# Side-chain substitutions in a minibinder against a methyltransferase domain protein

The site on this methyltransferase domain-containing protein from Alphaproteobacteria posed a problem of mixed chemistry. Its largely helical surface was rich in tyrosine, tryptophan and methionine, but also carried arginines. A binder had to cover bulky, greasy side chains while accommodating their polar atoms and the neighboring charges.

Target sequence: MAPGPVEDAYTRMDRMYRYQRYVYDLTRKYYLFGRDRLIAELPAQPGEHICEVGCGTARNLIALALRFPATQFYGVDASAEILRTAAANVSRQRLESKITLAVGLAQNVSPGVFGLQQPFDRIIFSYALSIMDDWRAALEQGLRQLKPGGTLHIVDFGDQAGLPVWFKTMLGAWLARFHVRFRPEVRAAGEAWMNAGHGRMSFRPVLRGYAYRLDFVKAAAGAPLDLPIVGNPT

Starting binder, 75 residues: MTEEQKEKLRRLVERAKEFIERADKLSPEDRMLARITLFMGFDVLEDNPEKLDDFEEFLDNMIEEYEDLLDDDDN

Modelled complex:
């Protein structure tokens, strides 16, 4: 009884899978490009309170907490299941004293959800707004819950304006699987806030429009920001 | 997958691997775009093996565009 062609075919399938896995593993860490740059550039200070909205498995929060040991971090996500994974990840790194997680909707985030008695110094949306139907309410709540002088830090999928057609075609096919949308309205909201005197916005495309960075620094003084931030004034 | 499709997949993976190794000569942005593109393509193909021929055409076009940039840098 010879193991012959059947055994060879199985061996070839296993080798092919390994080759595919190799390329996949080598490349998979880049599809959320810009989030590691946001982490590396975040000018966190000792004593700050920093919240990530849509924190997922707490990957960014863990990286930040390891880098900034004198800073407190908070994460909210609507998925209790993903937050169980996040809590396990936080515990594995022994960061329970630095990272507080809560299940909740982004539009309801507040310091009180975490037992914090002061506004956040920074709020991060990392590849979060593109997957939310209620992105405007989430973004407005973020601005509301910042200190005067605090910063929203946003990285997300961009308009692809500087990318070749073949890349846009592949990205379109890929994004269709995940219900992810580029949201030009996020930039428009930041511009409207700046024009209304609520702060200053900076915006830059990243990787020729694959992503964008948007930072909004809330006004330190002047017009009150207790009014709801409604949609575009158009 | 047929045996022909399995062999094509092996060749595509090998071509992608070789291209990634040469991508060090690209600008940092082009290097990153190439890697993101390969991730997306193989991720789509994992769930959609019937698209193997479409992916091959896509990969050929992508590599051809970047090969022009690589040749310019190779003096």
């Amino acid at each position: 009884m010879a193991p012959g062609p059947v055994e060879d075919a199985y061996t070839r399938m296993d080798r092919m899978y390994r080759y595919q896995r190799y390329v996949y593993d080598l490349t998979r860490k880049y599809y959320l490009f810009g989030r590691d740059r946001l982490i590396a550039e975040l000018p966190a200070q000792p004593g700050e309170h920093i919240c990530e909205v849509g924190c997922g498995t707490a990957r960014n929060l863990i990286a930040l907490a390891l880098r900034f040991p004198a800073t407190q971090f908070y994460g909210v996500d609507a998925s209790a299941e993903i937050l169980r994974t996040a809590a396990a990840n936080v515990s594995r790194q022994r960061l329970e004293s630095k990272i507080t997680l809560a299940v909740g909707l982004a539009q309801n985030v507040s310091p009180g959800v975490f037992g914090l008695q002061q506004p956040f110094d920074r709020i991060i949306f990392s590849y979060a707004l593109s997957i939310m139907d209620d992105w405007r309410a989430a973004l407005e709540q973020g601005l509301r819950q910042l200190k005067p002088g605090g910063t929203l830090h946003i990285v997300d999928f961009g308009d692809q304006a500087g990318l070749p057609v073949w890349f846009k075609t592949m990205l379109g096919a890929w994004l269709a699987r995940f219900h992810v949308r580029f949201r030009p309205e996020v930039r428009a909201a930041g511009e409207a806030w700046m024009n209304a005197g609520h702060g200053r916005m900076s915006f830059r495309p990243v990787l020729r429009g694959y992503a964008y960075r948007l930072d909004f620094v809330k006004a330190a003084a002047g017009a009150p920001l207790d009014l709801p931030i409604v949609g575009n004034p158009t | 997958m047929t045996e022909e499709q399995k062999e094509k997949l092996r060749r595509l993976v090998e071509r992608a691997k070789e291209f990634i190794e040469r991508a060090d000569k690209l600008s940092p942005e082009d290097r990153m775009l190439a890697r993101i593109t390969l991730f997306m393509g193989f991720d789509v193909l994992e769930d959609n093996p019937e698209k193997l021929d479409d992916f091959e055409e896509f990969l050929d076009n992508m590599i051809e565009e970047y090969e022009d940039l690589l040749d310019d840098d190779d003096n």

All structures and binding changes described here came from computation, and none was measured at the bench. The binder had three helices, with helix 2 running across the middle of the site. Each mutant was compared with the parent sequence, meaning the best design up to that point.

## V13G

Binder Val13, in helix 1, rested against target Tyr19 and Gln20. Looking at V13G, the predicted binding verdict was neutral, and the parent sequence was kept. Glycine only grazed target Tyr19 and Val23, while binder Glu14 and Ile20, respectively, picked up contacts with them, perhaps offsetting the loss.

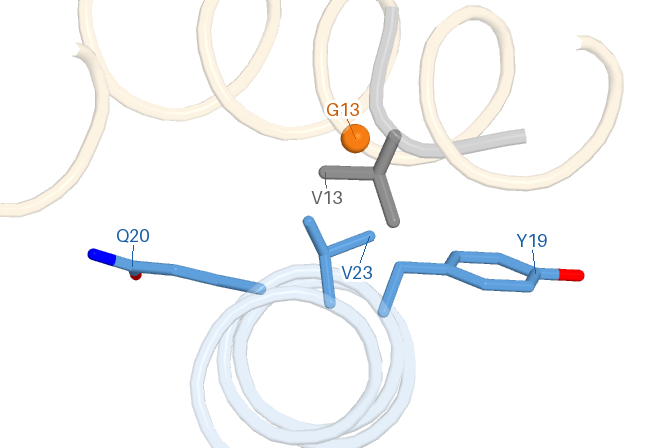
V13G beside target Tyr19, Gln20 and Val23, with the old side chain gray, the new one orange and target residues blue. These views use one predicted model apiece and draw its polar contacts as dashes; only those that persist from model to model count as bonds in the text.

## F58Q

Binder Phe58, in helix 3, lay against target Trp166 and Met170. F58Q was predicted to render the binder far more potent at binding the target, and this mutant became the parent sequence. Glutamine kept both partners and reached target Thr169. Elsewhere, binder Glu29 gained a salt bridge to target Arg208. A flexible, polar side chain may have suited this edge of the hydrophobic patch better than a ring.

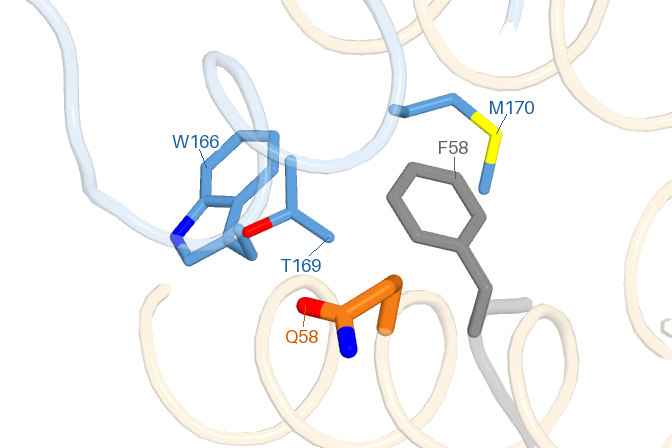
F58Q with target Trp166, Thr169 and Met170.

## E29L, R35M and M40F

In binder helix 2, Glu29 touched target Leu207 and paired with Arg208, Arg35 met target Thr27 and hydrogen-bonded to Tyr30, and Met40 contacted target Leu171, Trp174 and Tyr210. Engineered into the parent sequence, these substitutions loosened predicted binding and were dropped. The salt bridge and hydrogen bond disappeared. Phe40 added target Tyr31, but binder Phe39 lost Trp174, so crowding and lost polar contacts were both plausible causes.

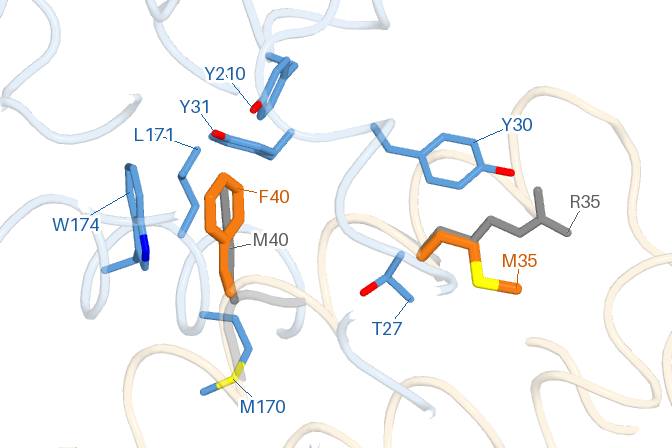
M40F and R35M with target Thr27, Tyr30, Tyr31, Leu171, Trp174 and Tyr210.

## L33V, D43A and E46S

Binder Leu33 sat among target Leu163, Phe167, Leu207 and Arg208. Binder Asp43 hydrogen-bonded to target Trp174 and paired with Arg177, while Glu46 brushed target Gln20. With L33V, D43A and E46S, the binder was expected to bind far less avidly, and the mutant was discarded. It could not be placed reliably on the target. Shortening three side chains may have removed too much support, though no single substitution could be blamed.

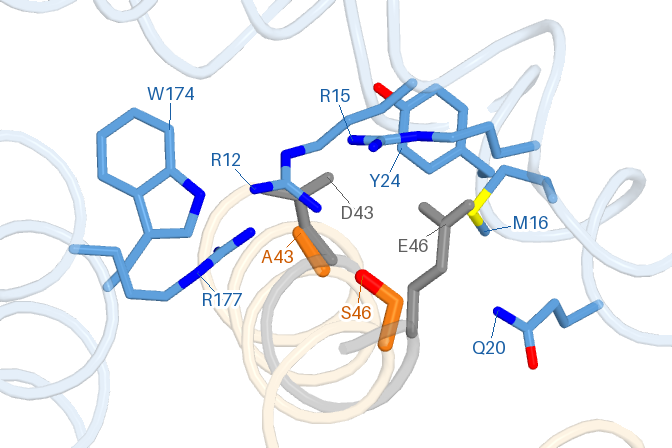
D43A and E46S, overlaid on the parent pose, near target Gln20, Tyr24, Trp174 and Arg177.

## L38Y and D47E

Binder Leu38 lightly touched target Val23 and Thr27, and binder Asp47 formed a salt bridge with target Arg177. Looking at L38Y with D47E, the computed verdict was strongly unfavorable, so neither was kept. No dependable binding mode emerged. Both substitutions added bulk or length and might have disturbed the seating of helix 2, but there were no contacts to confirm this.

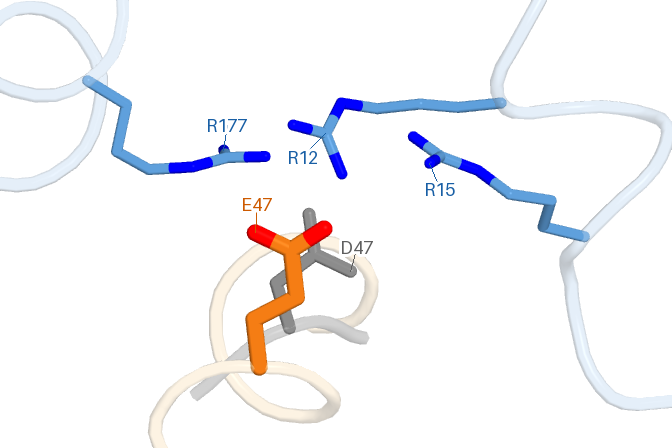
D47E, overlaid on the parent pose, near target Arg12, Arg15 and Arg177.

## F39L and Q58H

Binder Phe39 was surrounded by target Tyr24, Thr27, Arg28, Tyr31 and Trp174, and binder Gln58 met target Trp166, Thr169 and Met170. F39L with Q58H was predicted to render the binder far less potent, and the parent sequence stood. The modelled placement was too uncertain to interpret. Leucine may have underfilled an aromatic pocket, or histidine may have fitted poorly where glutamine had served.

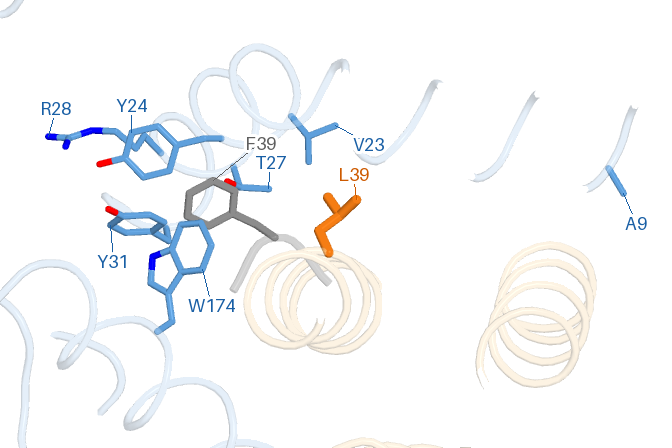
F39L with target Tyr24, Thr27, Arg28, Tyr31 and Trp174.

## M32Q and V44D

Binder Met32 lay against target Tyr30, Phe33 and Leu207, and binder Val44 against target Trp174 and Arg177. Engineered into the parent sequence, M32Q and V44D sharply loosened modelled binding and were rejected. Gln32 kept the same neighbors, while Asp44 formed a salt bridge with Arg177 but left Trp174. The new ion pair probably could not repay the cost of placing polar groups against hydrophobic surface.

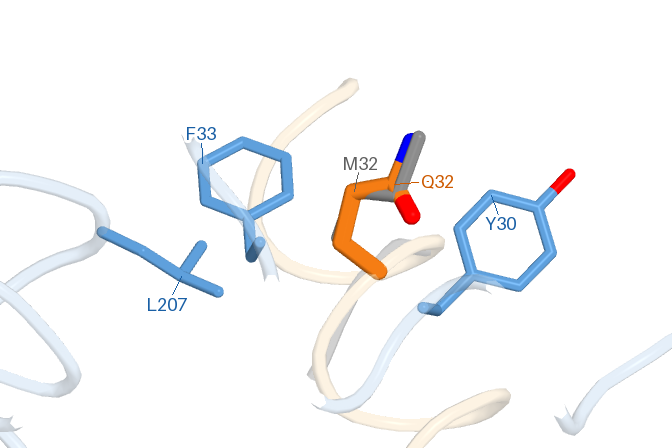
M32Q with target Tyr30, Phe33 and Leu207.

## T37F and F39Y

Binder Thr37 touched target Trp166 and Met170, and binder Phe39 occupied the pocket between target Tyr24, Tyr31 and Trp174. With T37F and F39Y, the binder was expected to bind more avidly, and both were carried forward. Phe37 added target Phe167, Tyr39 retained the pocket contacts, and binder Val44 reached target Met170. Fuller coverage of the aromatic patch was a likely reason, although the two substitutions were not separated.

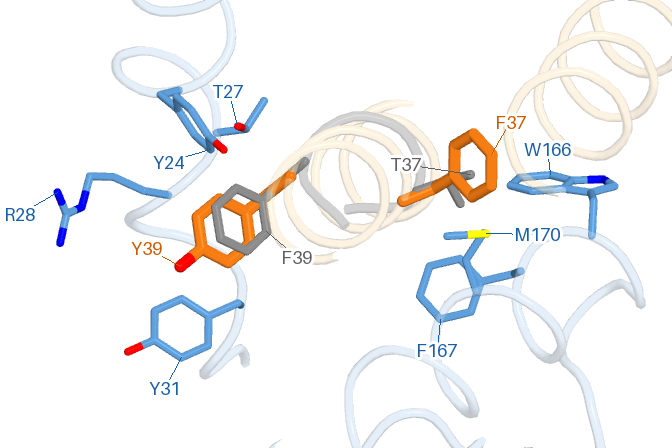
F39Y and T37F with target Tyr24, Thr27, Arg28, Tyr31, Trp166, Phe167 and Met170.

## M40R and F42M

Binder Met40 contacted target Leu171 and Trp174, and binder Phe42 covered target Val23. Looking at M40R with F42M, the predicted verdict was strongly unfavorable, and the pair was abandoned. The binder moved on the target: Arg40 traded Leu171 for Met170, Met42 had no consistent partner, and binder Glu29 lost its salt bridge. A charge in the hydrophobic center could explain the movement, as could the missing ring.

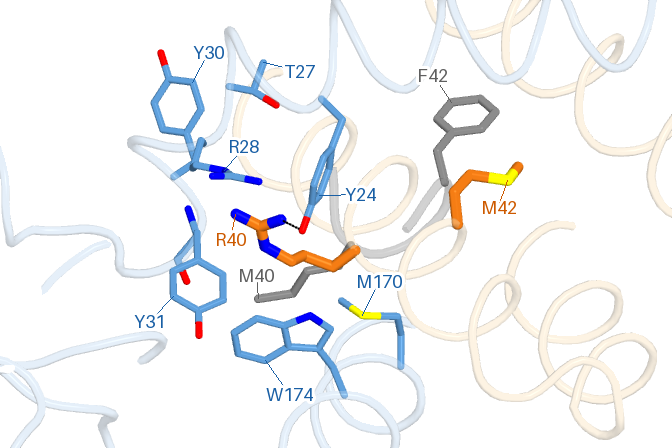
M40R and F42M near target Tyr24, Tyr31, Met170 and Trp174.

## R10Q, D43S and E46F

Binder Arg10 skimmed target Tyr19, Asp43 bonded to target Trp174 and Arg177, and Glu46 had no lasting partner. R10Q, D43S and E46F were predicted to leave the binder about equally potent and were not adopted. Gln10 stayed marginal, Ser43 gave up the polar bonds, and Phe46 settled against target Tyr24. The Asp43 network thus appeared dispensable here, possibly because the new ring compensated.

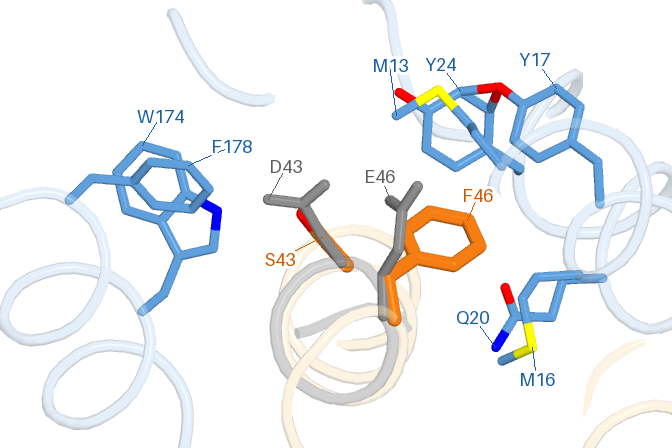
D43S and E46F near target Gln20, Tyr24, Trp174 and Phe178.

## E46Q

Binder Glu46, in helix 2, made no persistent contact with the target. Engineered into the parent sequence, E46Q roughly preserved predicted binding and was not retained. Glutamine made only glancing contact with target Gln20 and Tyr24, suggesting that charge mattered little at this peripheral position.

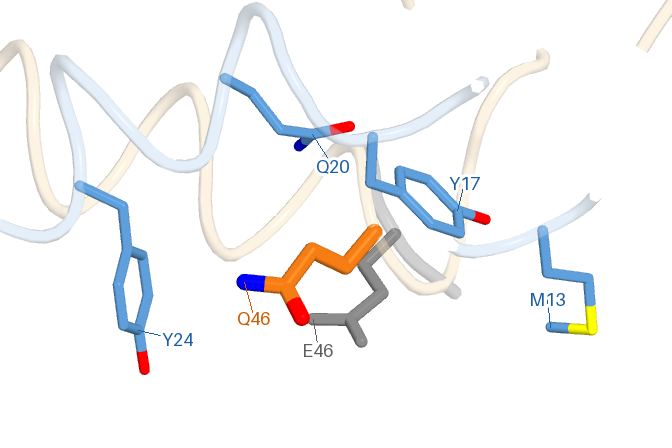
E46Q near target Met13, Tyr17, Gln20 and Tyr24.

## I20T, R35Y and M62F

Binder Ile20 touched target Leu26, Arg35 lay along target Thr27 and Tyr30, and Met62 met target Trp166. With I20T, R35Y and M62F, the binder was expected to bind far less avidly, and the parent sequence remained. All three positions kept their partners, and although binder Val44 lost target Met170, the contacts did not explain so large a decline.

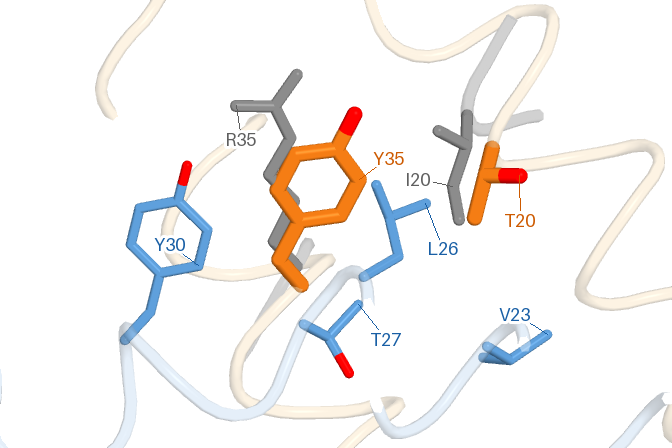
R35Y and I20T with target Val23, Leu26, Thr27 and Tyr30.

## E29Y and L33Q

Binder Glu29 paired with target Arg208, and binder Leu33 filled the space among target Leu163, Phe167 and Leu207. Looking at E29Y with L33Q, the modelled verdict was strongly unfavorable, and both were dropped. Tyr29 kept only target Leu207. Gln33 hydrogen-bonded to Arg208 but left both leucines for target Pro164 and Trp166. An amide was probably a poor replacement in this greasy cluster, though the change at position 29 may have contributed.

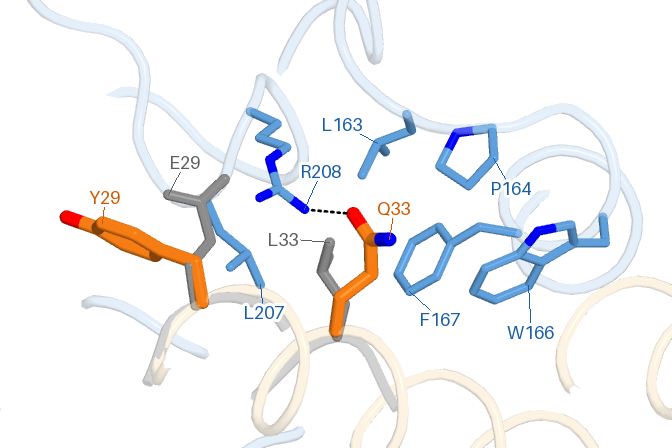
L33Q and E29Y with target Leu163, Pro164, Trp166, Phe167, Leu207 and Arg208.

## R35Y, M40L and N48Q

Binder Arg35 contacted target Thr27 and Tyr30, Met40 contacted target Leu171 and Trp174, and Asn48, in a loop, barely reached target Arg177. R35Y, M40L and N48Q were predicted to render the binder more potent, and this mutant became the parent sequence. Tyr35 and Leu40 kept the same partners, Gln48 and binder Asp47 lay against Arg177, and binder Ile36 gained target Tyr31. A snugger overall fit may have been responsible. R35Y had now appeared in both a loss and a gain, so its effect evidently could not be judged apart from its companions.

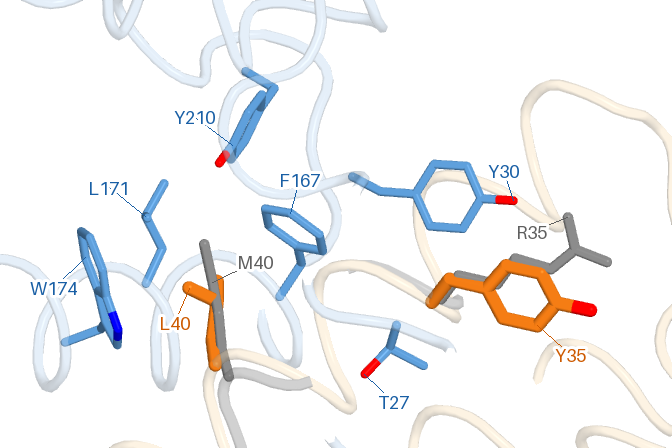
M40L and R35Y with target Thr27, Tyr30, Phe167, Leu171, Trp174 and Tyr210.

## V13A

Binder Val13 still rested on target Tyr19 and Gln20. Engineered into the parent sequence, V13A left computed binding about the same and was not kept. Alanine reached both residues. Together with the glycine mutant, this suggested that side-chain bulk contributed little here.

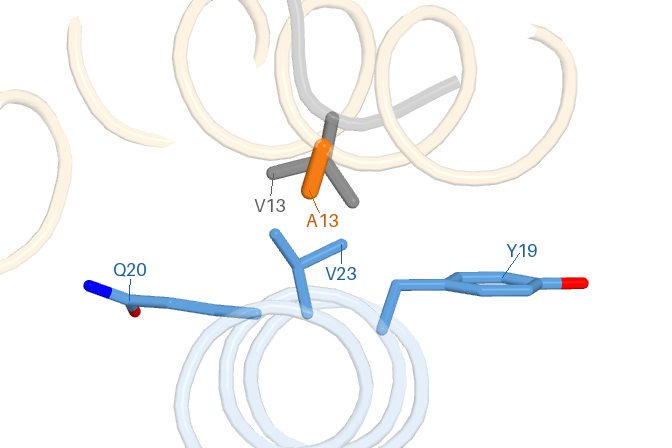
V13A with target Tyr19, Gln20 and Val23.

## L33I

Binder Leu33 contacted target Leu163, Phe167, Leu207 and Arg208. With L33I, the binder was expected to bind much as before, and leucine stayed. Isoleucine held those contacts and added target Trp166. Similar size and hydrophobicity probably mattered more than the position of the branch.

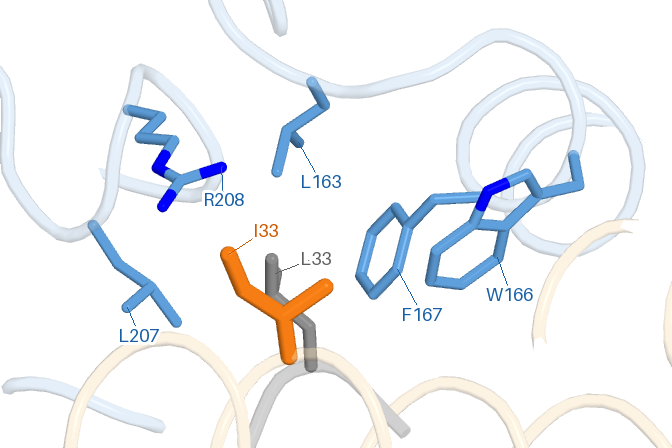
L33I with target Leu163, Trp166, Phe167, Leu207 and Arg208.

## E29D

Binder Glu29 touched target Leu207 and formed a salt bridge with Arg208. Looking at E29D, the predicted verdict was neutral, and the parent sequence was unchanged. The shorter aspartate kept Leu207 but lost Arg208. That bridge therefore seemed expendable, perhaps because binder Asp30 also paired with this arginine.

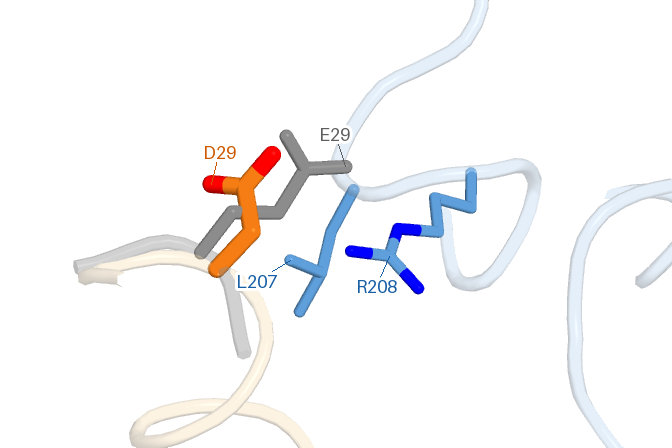
E29D with target Leu207 and Arg208.

## K17E and E29D

Binder Lys17, in helix 1, grazed target Tyr19 and Val23, while Glu29 met target Leu207 and Arg208. K17E with E29D was predicted to leave the binder about equally potent, and neither was adopted. Glu17 lay against target Tyr22 and Val23, and Asp29 again lost Arg208. The charge reversal was presumably tolerated because these partners were uncharged.

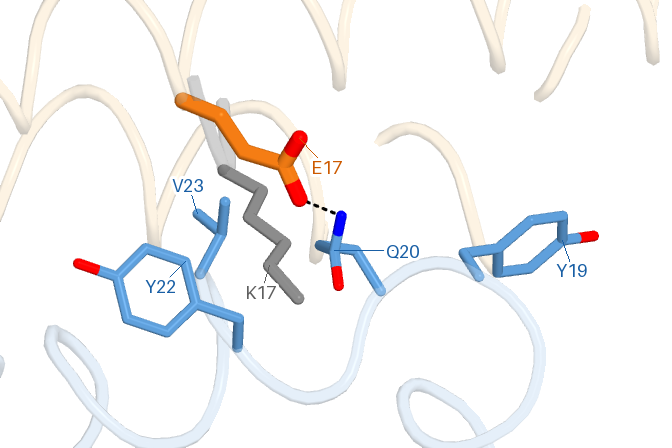
K17E with target Tyr19, Gln20, Tyr22 and Val23.

## The resulting design

The best design carried R35Y, T37F, F39Y, M40L, N48Q and F58Q. It was predicted to bind far better than the starting binder, with a confidently modelled interface.

Final sequence: MTEEQKEKLRRLVERAKEFIERADKLSPEDRMLAYIFLYLGFDVLEDQPEKLDDFEEQLDNMIEEYEDLLDDDDN

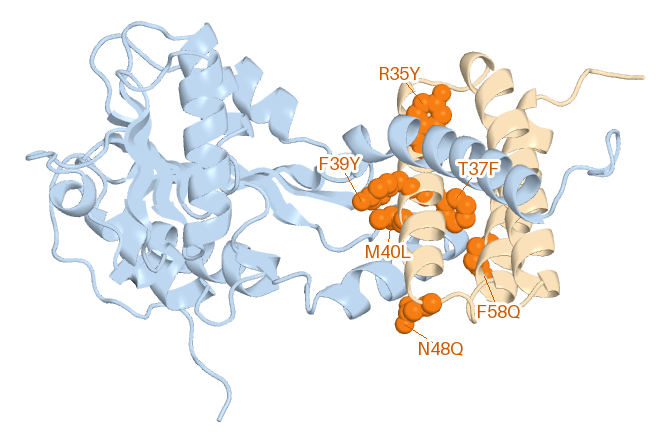
The whole final complex, with the target pale blue, the binder pale orange and the side chains that differ from the start as orange spheres.

## What the predictions favored at this site

The predictions favored a hydrophobic face on binder helix 2. This meant an aromatic ring at 39 between target Tyr24, Tyr31 and Trp174, phenylalanine at 37 over target Trp166, Phe167 and Met170, and leucine at 40 against target Leu171 and Trp174. Position 33 accepted leucine or isoleucine beside target Leu163 and Leu207. Binder Met32, Tyr35, Phe42 and Val44 completed this face, along with Ile36, which was never varied.

At the edge, glutamine at binder position 58, beside target Trp166, Thr169 and Met170, gave the only large predicted gain and the only gain traceable to one substitution. Acidic residues faced target Arg177 and Arg208, but the salt bridges from binder positions 29 and 43 could be lost with little predicted cost in some mutants. Binder positions 10, 13, 17 and 46 tolerated change.

The predictions argued against polar or charged side chains at binder positions 32, 33, 40 and 44, and against smaller ones at 33, 39 and 42. Mutants with phenylalanine at 40, L38Y with D47E, or I20T with M62F also fared poorly. All of these warnings came from combined substitutions, so each remained an inference.